User: The target is the bacterial type IV pilus biogenesis/stability protein PilW: MDFRDEEDMLFDVDNLIEEGAVKEAKALLYKVLENYPDYSKAHNHLGWIYHYKMLDYEKAEMHYKLAVKFAGNYHSPYHNYAYLLIDKGYNEEMLTFGEKALQIKTVDESIIFSLIAKAHELNGDFFKAYSYYKKAKQKALRNDFIKDIDASLQRLHNKMSIFQKLKLIFK

The starting minibinder, of 74 residues, is: MSKEERRKAVKKTLRELLENYSQALASDPEGFARNVLGELKEDLSEEEFEEAREIYDEVAREILAELEAEAAAQ

Here is the predicted structure of the unmutated complex.
């Protein structure tokens, strides 16, 4: 009989993922869910595996939704589900979900603002996208993330200048 | 600038914009057009805007046809 609690088993999952043993990590996560079906962290880890390792976005979405449902103050599934929505091209869903995620005190607002900005950019609303990337930068604390936001701002600055170029051609 | 030279310049500029967002354009062509063209409408005369819209529609059709042909070749 395995007497490890769900946190100990999740620690083993993290080590398996780090070692590249994805099938083993997945199997252990399902074993955790047999005993703890509402365990947000297990669903979040399964969602991440399906999202980035197996590229099964439908199963990733299913598990991220459960992870969000049972998250409480656990912020990670809010970030991860938002990234999946962008990867799936579900820009309107991202805008709606982003409003919900911003109400969770433990989420990183800079991440959510950057993904709202990306949704606007993919919708062709470049001026709104620019505004939200600026909000994201104002909240960002990590230099590598700030660098990514700056690249997005430069990209959008160049696109916004295209509208000025078009207007000048008609003169 | 001649009318032909203007049309060519507008088309080149719009194609540069839309090529970088071809997948987003494909996923919601009408929504994408509404947002991009909406930004132009305020600063152009009615005649200028209609010319820009017609050229936009032409470029968008070309890009969507290219994506469809590329998918069929896979």
């Amino acid at each position: 009989m395995d007497f490890r609690d769900e946190e100990d088993m999740l620690f083993d999952v993290d080590n398996l993922i780090e070692e590249g043993a994805v099938k083993e990590a997945k199997a252990l996560l399902y074993k955790v869910l047999e005993n703890y079906p509402d365990y947000s962290k297990a669903h979040n880890h399964l969602g991440w595996i399906y999202h980035y390792k197996m590229l099964d976005y439908e199963k990733a979405e299913m598990h991220y939704k459960l992870a969000v449902k049972f998250a409480g103050n656990y912020h990670s599934p809010y970030h991860n589900y938002a990234y999946l929505l962008i990867d799936k091209g579900y820009n309107e869903e991202m805008l709606t979900f982003g409003e919900k995620a911003l109400q969770i005190k433990t989420v990183d607002e800079s991440i959510i603002f950057s993904l709202i900005a990306k949704a606007h950019e993919l919708n062709g609303d470049f001026f709104k996208a620019y505004s939200y990337y600026k909000k994201a930068k104002q909240k960002a604390l990590r230099n590598d993330f700030i660098k990514d936001i700056d690249a997005s701002l430069q990209r959008l600055h160049n696109k916004m200048s295209i509208f000025q170029k078009l207007k000048l051609i008609f003169k | 600038m001649s009318k032909e030279e203007r049309r060519k310049a507008v088309k080149k500029t719009l194609r540069e914009l839309l090529e970088n967002y071809s997948q987003a354009l494909a996923s919601d062509p009408e929504g994408f057009a509404r947002n991009v063209l909406g930004e132009l409408k305020e600063d152009l005369s009615e005649e200028e805007f209609e010319e820009a819209r017609e050229i936009y529609d032409e470029v968008a059709r070309e890009i969507l046809a290219e994506l469809e042909a590329e998918a069929a070749a896979q």

What is the site like?

Model: It is mostly helical, taking in target G89, N91, E121 to F127, and residues between R155 and F170. The starting binder has no reliable placement on it. All structures and outcomes here are computed predictions, not measurements. Each trial mutates the template, meaning the best design so far, and is compared with it.

User: Is the target predicted to be bound less tightly after R6K/A24I/E51G?

Model: Yes, less tightly. These mutations sit in binder helices 1, 2 and 4. Neither design docks convincingly, so contacts cannot explain the loss.

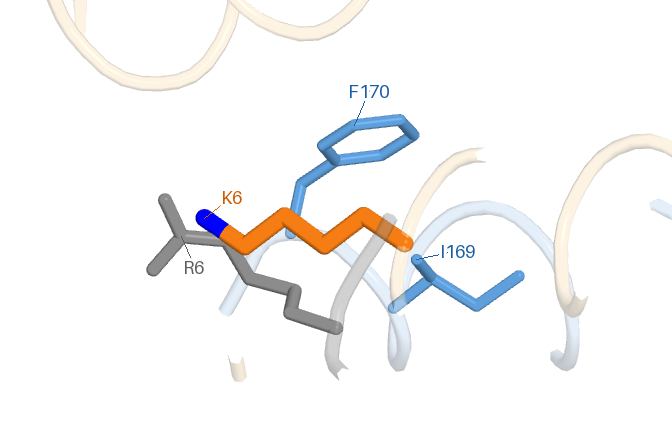
R6K near target I169 and F170, old binder overlaid on the new pose, with the old side chain gray, the new orange and target residues blue. Dashes in these pictures mark polar contacts in a single prediction; the text follows the consensus of the predictions, so the two can differ.

User: How does M1R/L17I alter the way the binder recognises the target?

Model: Predicted recognition worsens. A positive side chain at the N-terminus and a β-branched one in helix 1 leave the placement unresolved. The starting design remains the template.

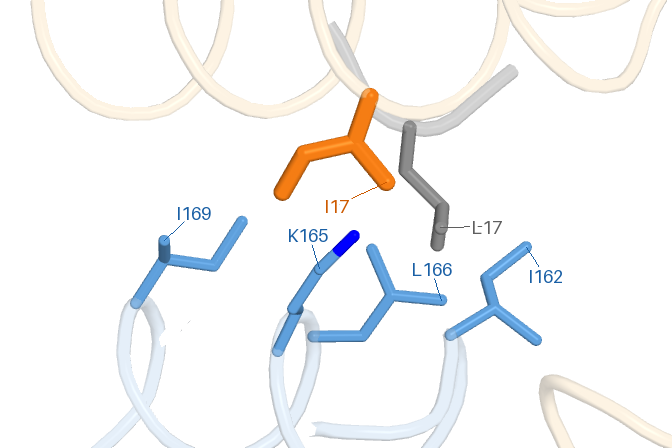
L17I near target I162, K165, L166 and I169, old binder overlaid on the new pose.

User: If A9V/T13Y/E39V were made, would binding suffer?

Model: Yes, it is expected to suffer. Helix 1 gains bulk and helix 3 loses a charge, but the added hydrophobic surface yields no dependable pose.

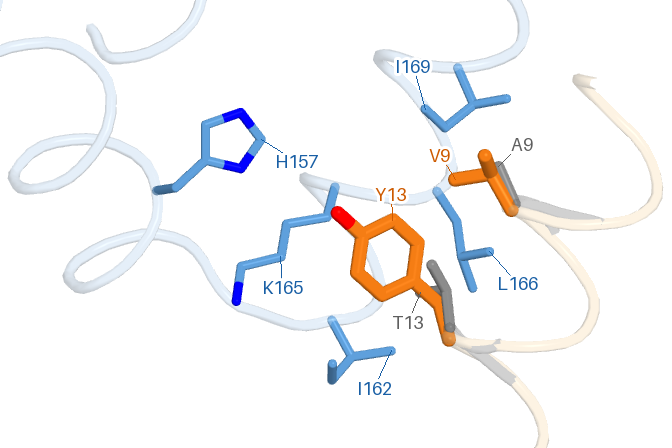
T13Y and A9V near target I162, L166 and I169, old binder overlaid on the new pose.

User: With E16L/L17I/G38A, would the complex be more or less stable?

Model: More stable in the prediction, so this becomes the template. The binder now has a defined pose, with I17 in helix 1 against target I162 and F163. Binder L16 and A38 make no lasting contact, though alanine may stiffen helix 3. L17I also appears in an earlier loss, so it cannot take sole credit.

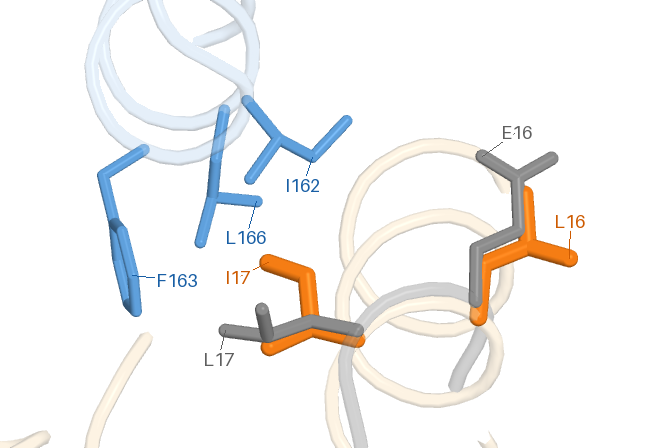
L17I and E16L with target I162, F163 and L166, old binder overlaid on the new pose.

User: Can you tell me whether E39D/E48W damages the interface?

Model: Yes, predicted binding suffers greatly. In the template, E39 in helix 3 rests on target F163 and forms a salt bridge and backbone hydrogen bond with K167. Binder E48 in helix 4 meets target F170 and pairs with K171. Shortening one acid and removing the other may break both salt bridges, and the pose becomes uncertain.

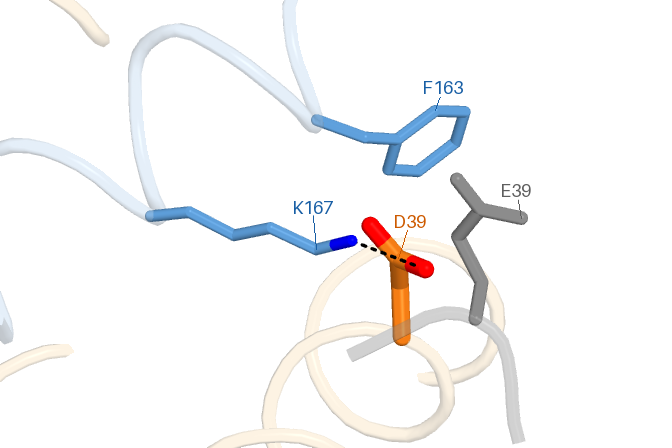
E39D beside target F163 and K167.

User: Is the target predicted to be bound less tightly after I17L/N20D/L40M?

Model: Yes, less tightly, and docking becomes unreliable. The template's loop residue N20 has no regular partner, while I17 and L40 share target F163. Binder L40, in helix 3, also touches target L166, where flexible methionine may fit less snugly.

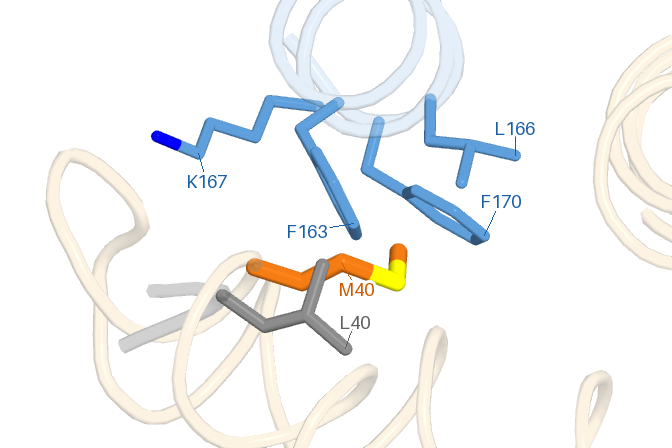
L40M beside target F163, L166, K167 and F170.

User: How does I17T/L40W alter recognition?

Model: Modelled recognition worsens sharply, with no clear pose left. Both positions cover target F163 in the template. Threonine offers less hydrophobic surface, and tryptophan may be too bulky.

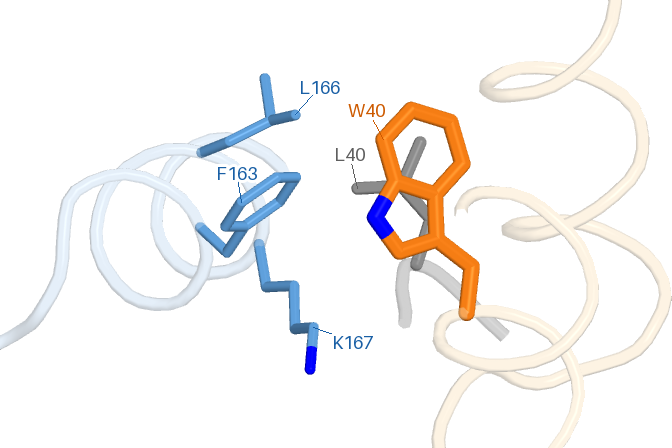
L40W near target F163, L166 and K167, overlaid on the template's pose.

User: If E48Y/A52L were made, would binding suffer?

Model: Yes, computed binding suffers, and the placement is doubtful. Both template residues lie against target F170. Larger side chains may crowd that ring, and tyrosine cannot keep the salt bridge to target K171.

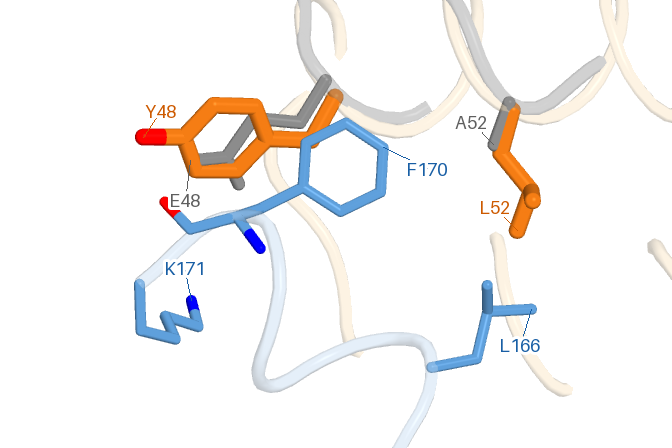
E48Y and A52L near target L166, F170 and K171, overlaid on the template's pose.

User: Would L40E/E51L make the complex more or less stable?

Model: Far less stable, the model predicts, with no settled pose. Binder L40 originally contacts target F163 and L166, and binder E51 contacts target F170. Burying a charge at position 40 is a plausible cause, though E51L may contribute.

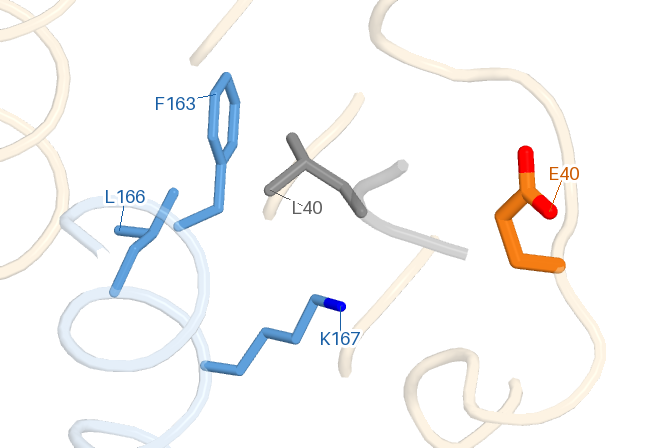
L40E near target F163, L166 and K167, overlaid on the template's pose.

User: Can you tell me whether N20D/D28H/D43Q damages the interface?

Model: No, predicted binding benefits greatly, making this the template. Two previously unengaged loop positions find partners: D20 forms a salt bridge with target K159, and H28 hydrogen-bonds to the backbone of target G89. In helix 3, Q43 gives up the aspartate's bonds to target K167 and K171, only grazing F127, Q164 and K167.

The pose also shifts. Binder Y21 hydrogen-bonds to target E121, the L16 backbone bonds to target K159, and I17 reaches target F126. Binder V10 and T13 leave target I169 and I162, and the E39 backbone loses target K167. N20D also occurs in an earlier loss, so context seems to matter.

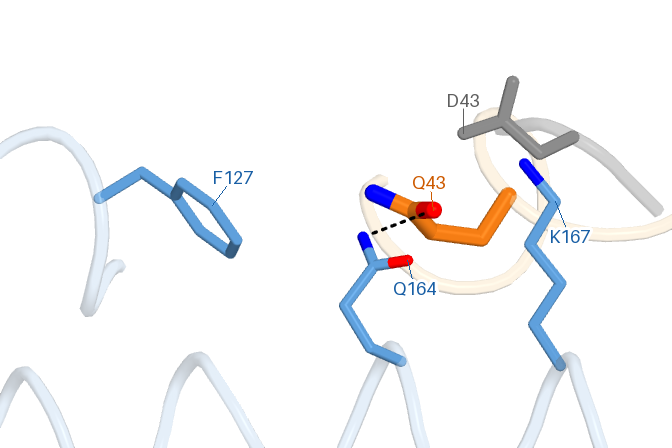
D43Q near target F127, Q164 and K167, old binder overlaid on the new pose.

User: Is the target predicted to be bound less tightly after I17V/Y21H/L40R?

Model: Yes, much less tightly, and no trustworthy pose remains. Valine trims a side chain lying on target F126, I162 and F163, histidine may not reach target E121, and arginine brings charge to target F163 and L166.

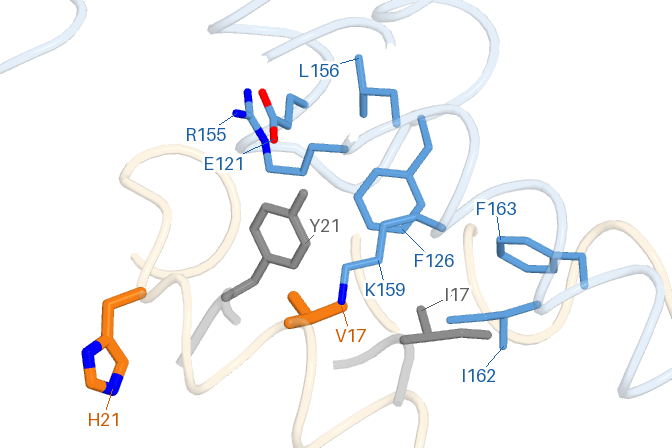
Y21H and I17V near target E121, F126, K159, I162 and F163, overlaid on the template's pose.

User: How does R6K/H28D/N35D alter recognition?

Model: Predicted recognition becomes far worse, and the placement is unclear. In the template, R6 lies on target F170, while H28 and N35 hydrogen-bond to the target backbone at G89 and N123. If those bonds need side-chain donors, aspartate cannot supply them.

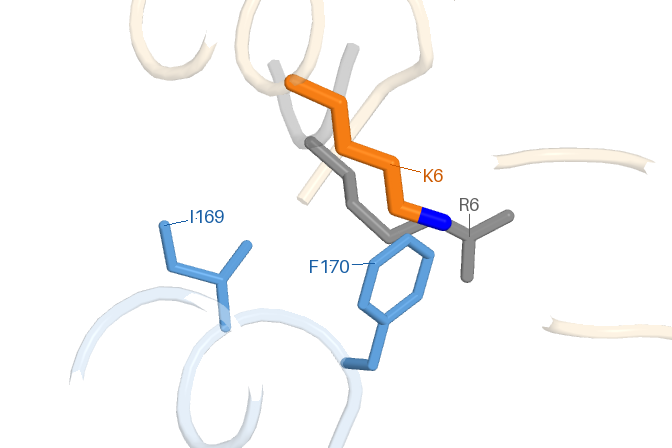
R6K near target I169 and F170, overlaid on the template's pose.

User: If L14N/E51Q were made, would binding suffer?

Model: Yes, it is expected to suffer badly, with no convincing docking. Binder L14 in helix 1 normally meets target L166, a poor partner for polar asparagine. E51Q, beside target F170, looks milder but is not tested alone.

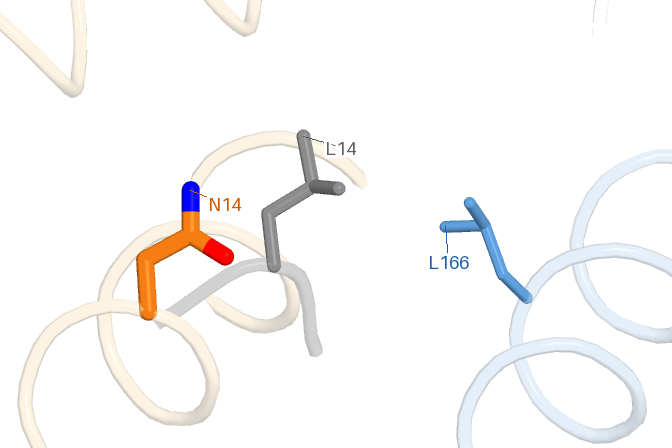
L14N near target L166, overlaid on the template's pose.

User: With I17L/S27G, would the complex be more or less stable?

Model: More stable as modelled, and it becomes the template. L17 keeps isoleucine's contacts with target F126, I162 and F163 and adds K159, so leucine may suit the shifted pose. Position 27 in helix 2 has no persistent contact either way, though glycine could ease the adjoining turn.

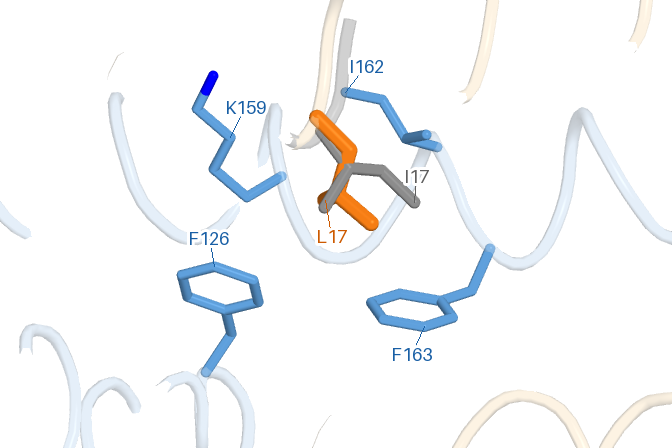
I17L among target F126, K159, I162 and F163.

User: Can you tell me whether A24N/V36K/A52W damages the interface?

Model: Yes, predicted binding suffers severely, and the pose loses definition. The template's A24 fits against target L122, V36 against target G124 and F163, and A52 against target F170. Polarity, charge or bulk may disrupt these compact nonpolar contacts.

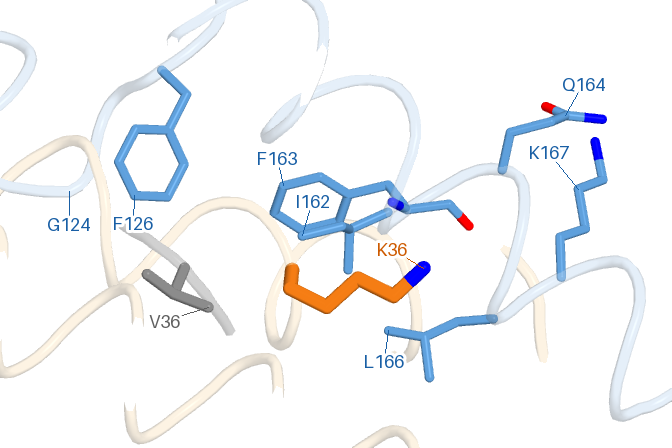
V36K near target G124, F126 and F163, overlaid on the template's pose.

User: Is the target predicted to be bound less tightly after V10I/L17W/Q43W?

Model: Yes, far less tightly. Binder I10 adds target L166 and I169 to F170, and binder W43 adds target F127 and Q164 to F163, but W17 retains only target I162. The pose shifts, pairing binder E48 with target K167 while breaking the polar bonds to target K159 and E121. The extra packing apparently cannot compensate.

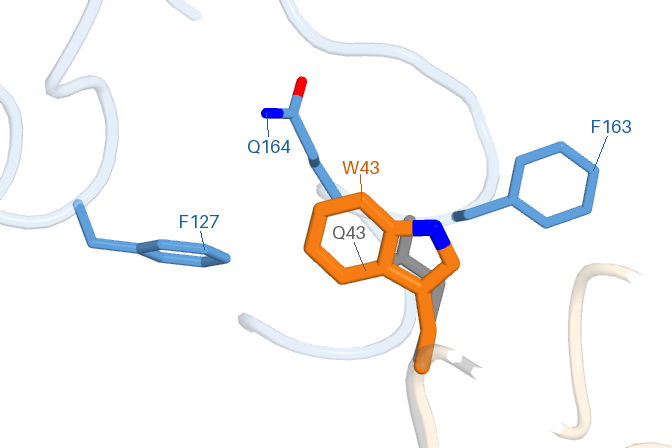
Q43W near target F127, F163 and Q164, old binder overlaid on the new pose.

User: How does R6K/A24E/E48L alter recognition?

Model: Computed recognition worsens greatly. Where R6 rests on target F170, K6 only brushes that ring and I169. Positions 24 and 48 still touch target L122 and F170, respectively, so contacts explain little of so large a drop.

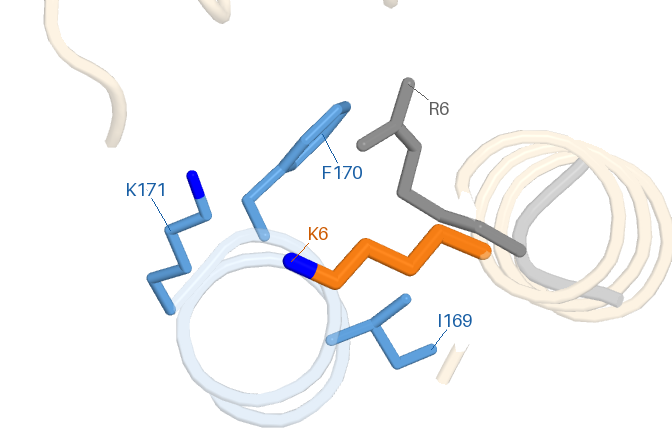
R6K beside target I169, F170 and K171.

User: If A24I/N35H/Q43I were made, would binding suffer?

Model: Yes, predicted binding suffers heavily, leaving no reliable pose. Histidine may lose N35's bond to the target N123 backbone and its fit against G124 and D125. The branched isoleucines may sit poorly where A24 meets target L122 and Q43 meets target F163.

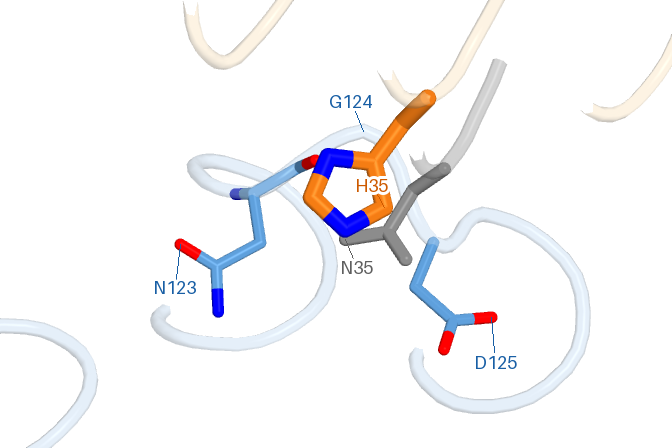
N35H beside target N123, G124 and D125.

User: Which design is best overall?

Model: The template carrying E16L/N20D/S27G/D28H/G38A/D43Q, with position 17 back to leucine. It has a confidently modelled interface and is predicted to bind far better than the start: MSKEERRKAVKKTLRLLLEDYSQALAGHPEGFARNVLAELKEQLSEEEFEEAREIYDEVAREILAELEAEAAAQ

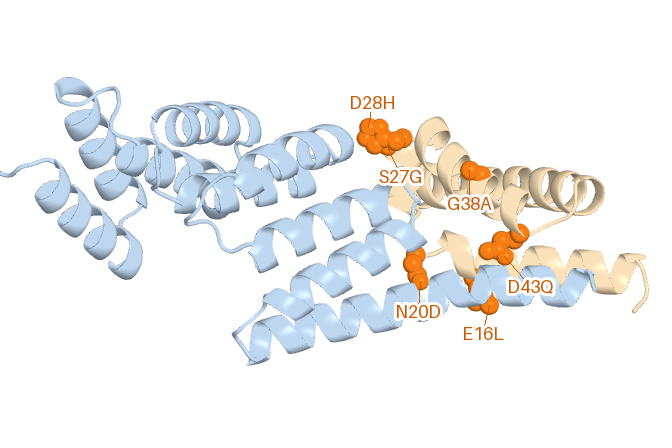
The final complex, target pale blue and binder pale orange, with side chains that differ from the start as orange spheres.

User: What does this target want from a binder?

Model: The predictions favor medium-sized aliphatic side chains at the center, with binder L14, L17, V36 and L40 covering target F126, I162, F163 and L166. Binder R6, V10, L44, E48, E51 and A52 surround target F170, and small A24 meets target L122.

Around that core, they favor matched polar groups: an acid at 20 for target K159, tyrosine at 21 for target E121, and H28 and N35 for the target backbone.

They disfavor charged or polar residues at 14, 17, 36 and 40, tryptophan at 17 or 40, added bulk at 24 or 52, and lysine at 6. Because every trial combines mutations, these individual preferences remain inferences.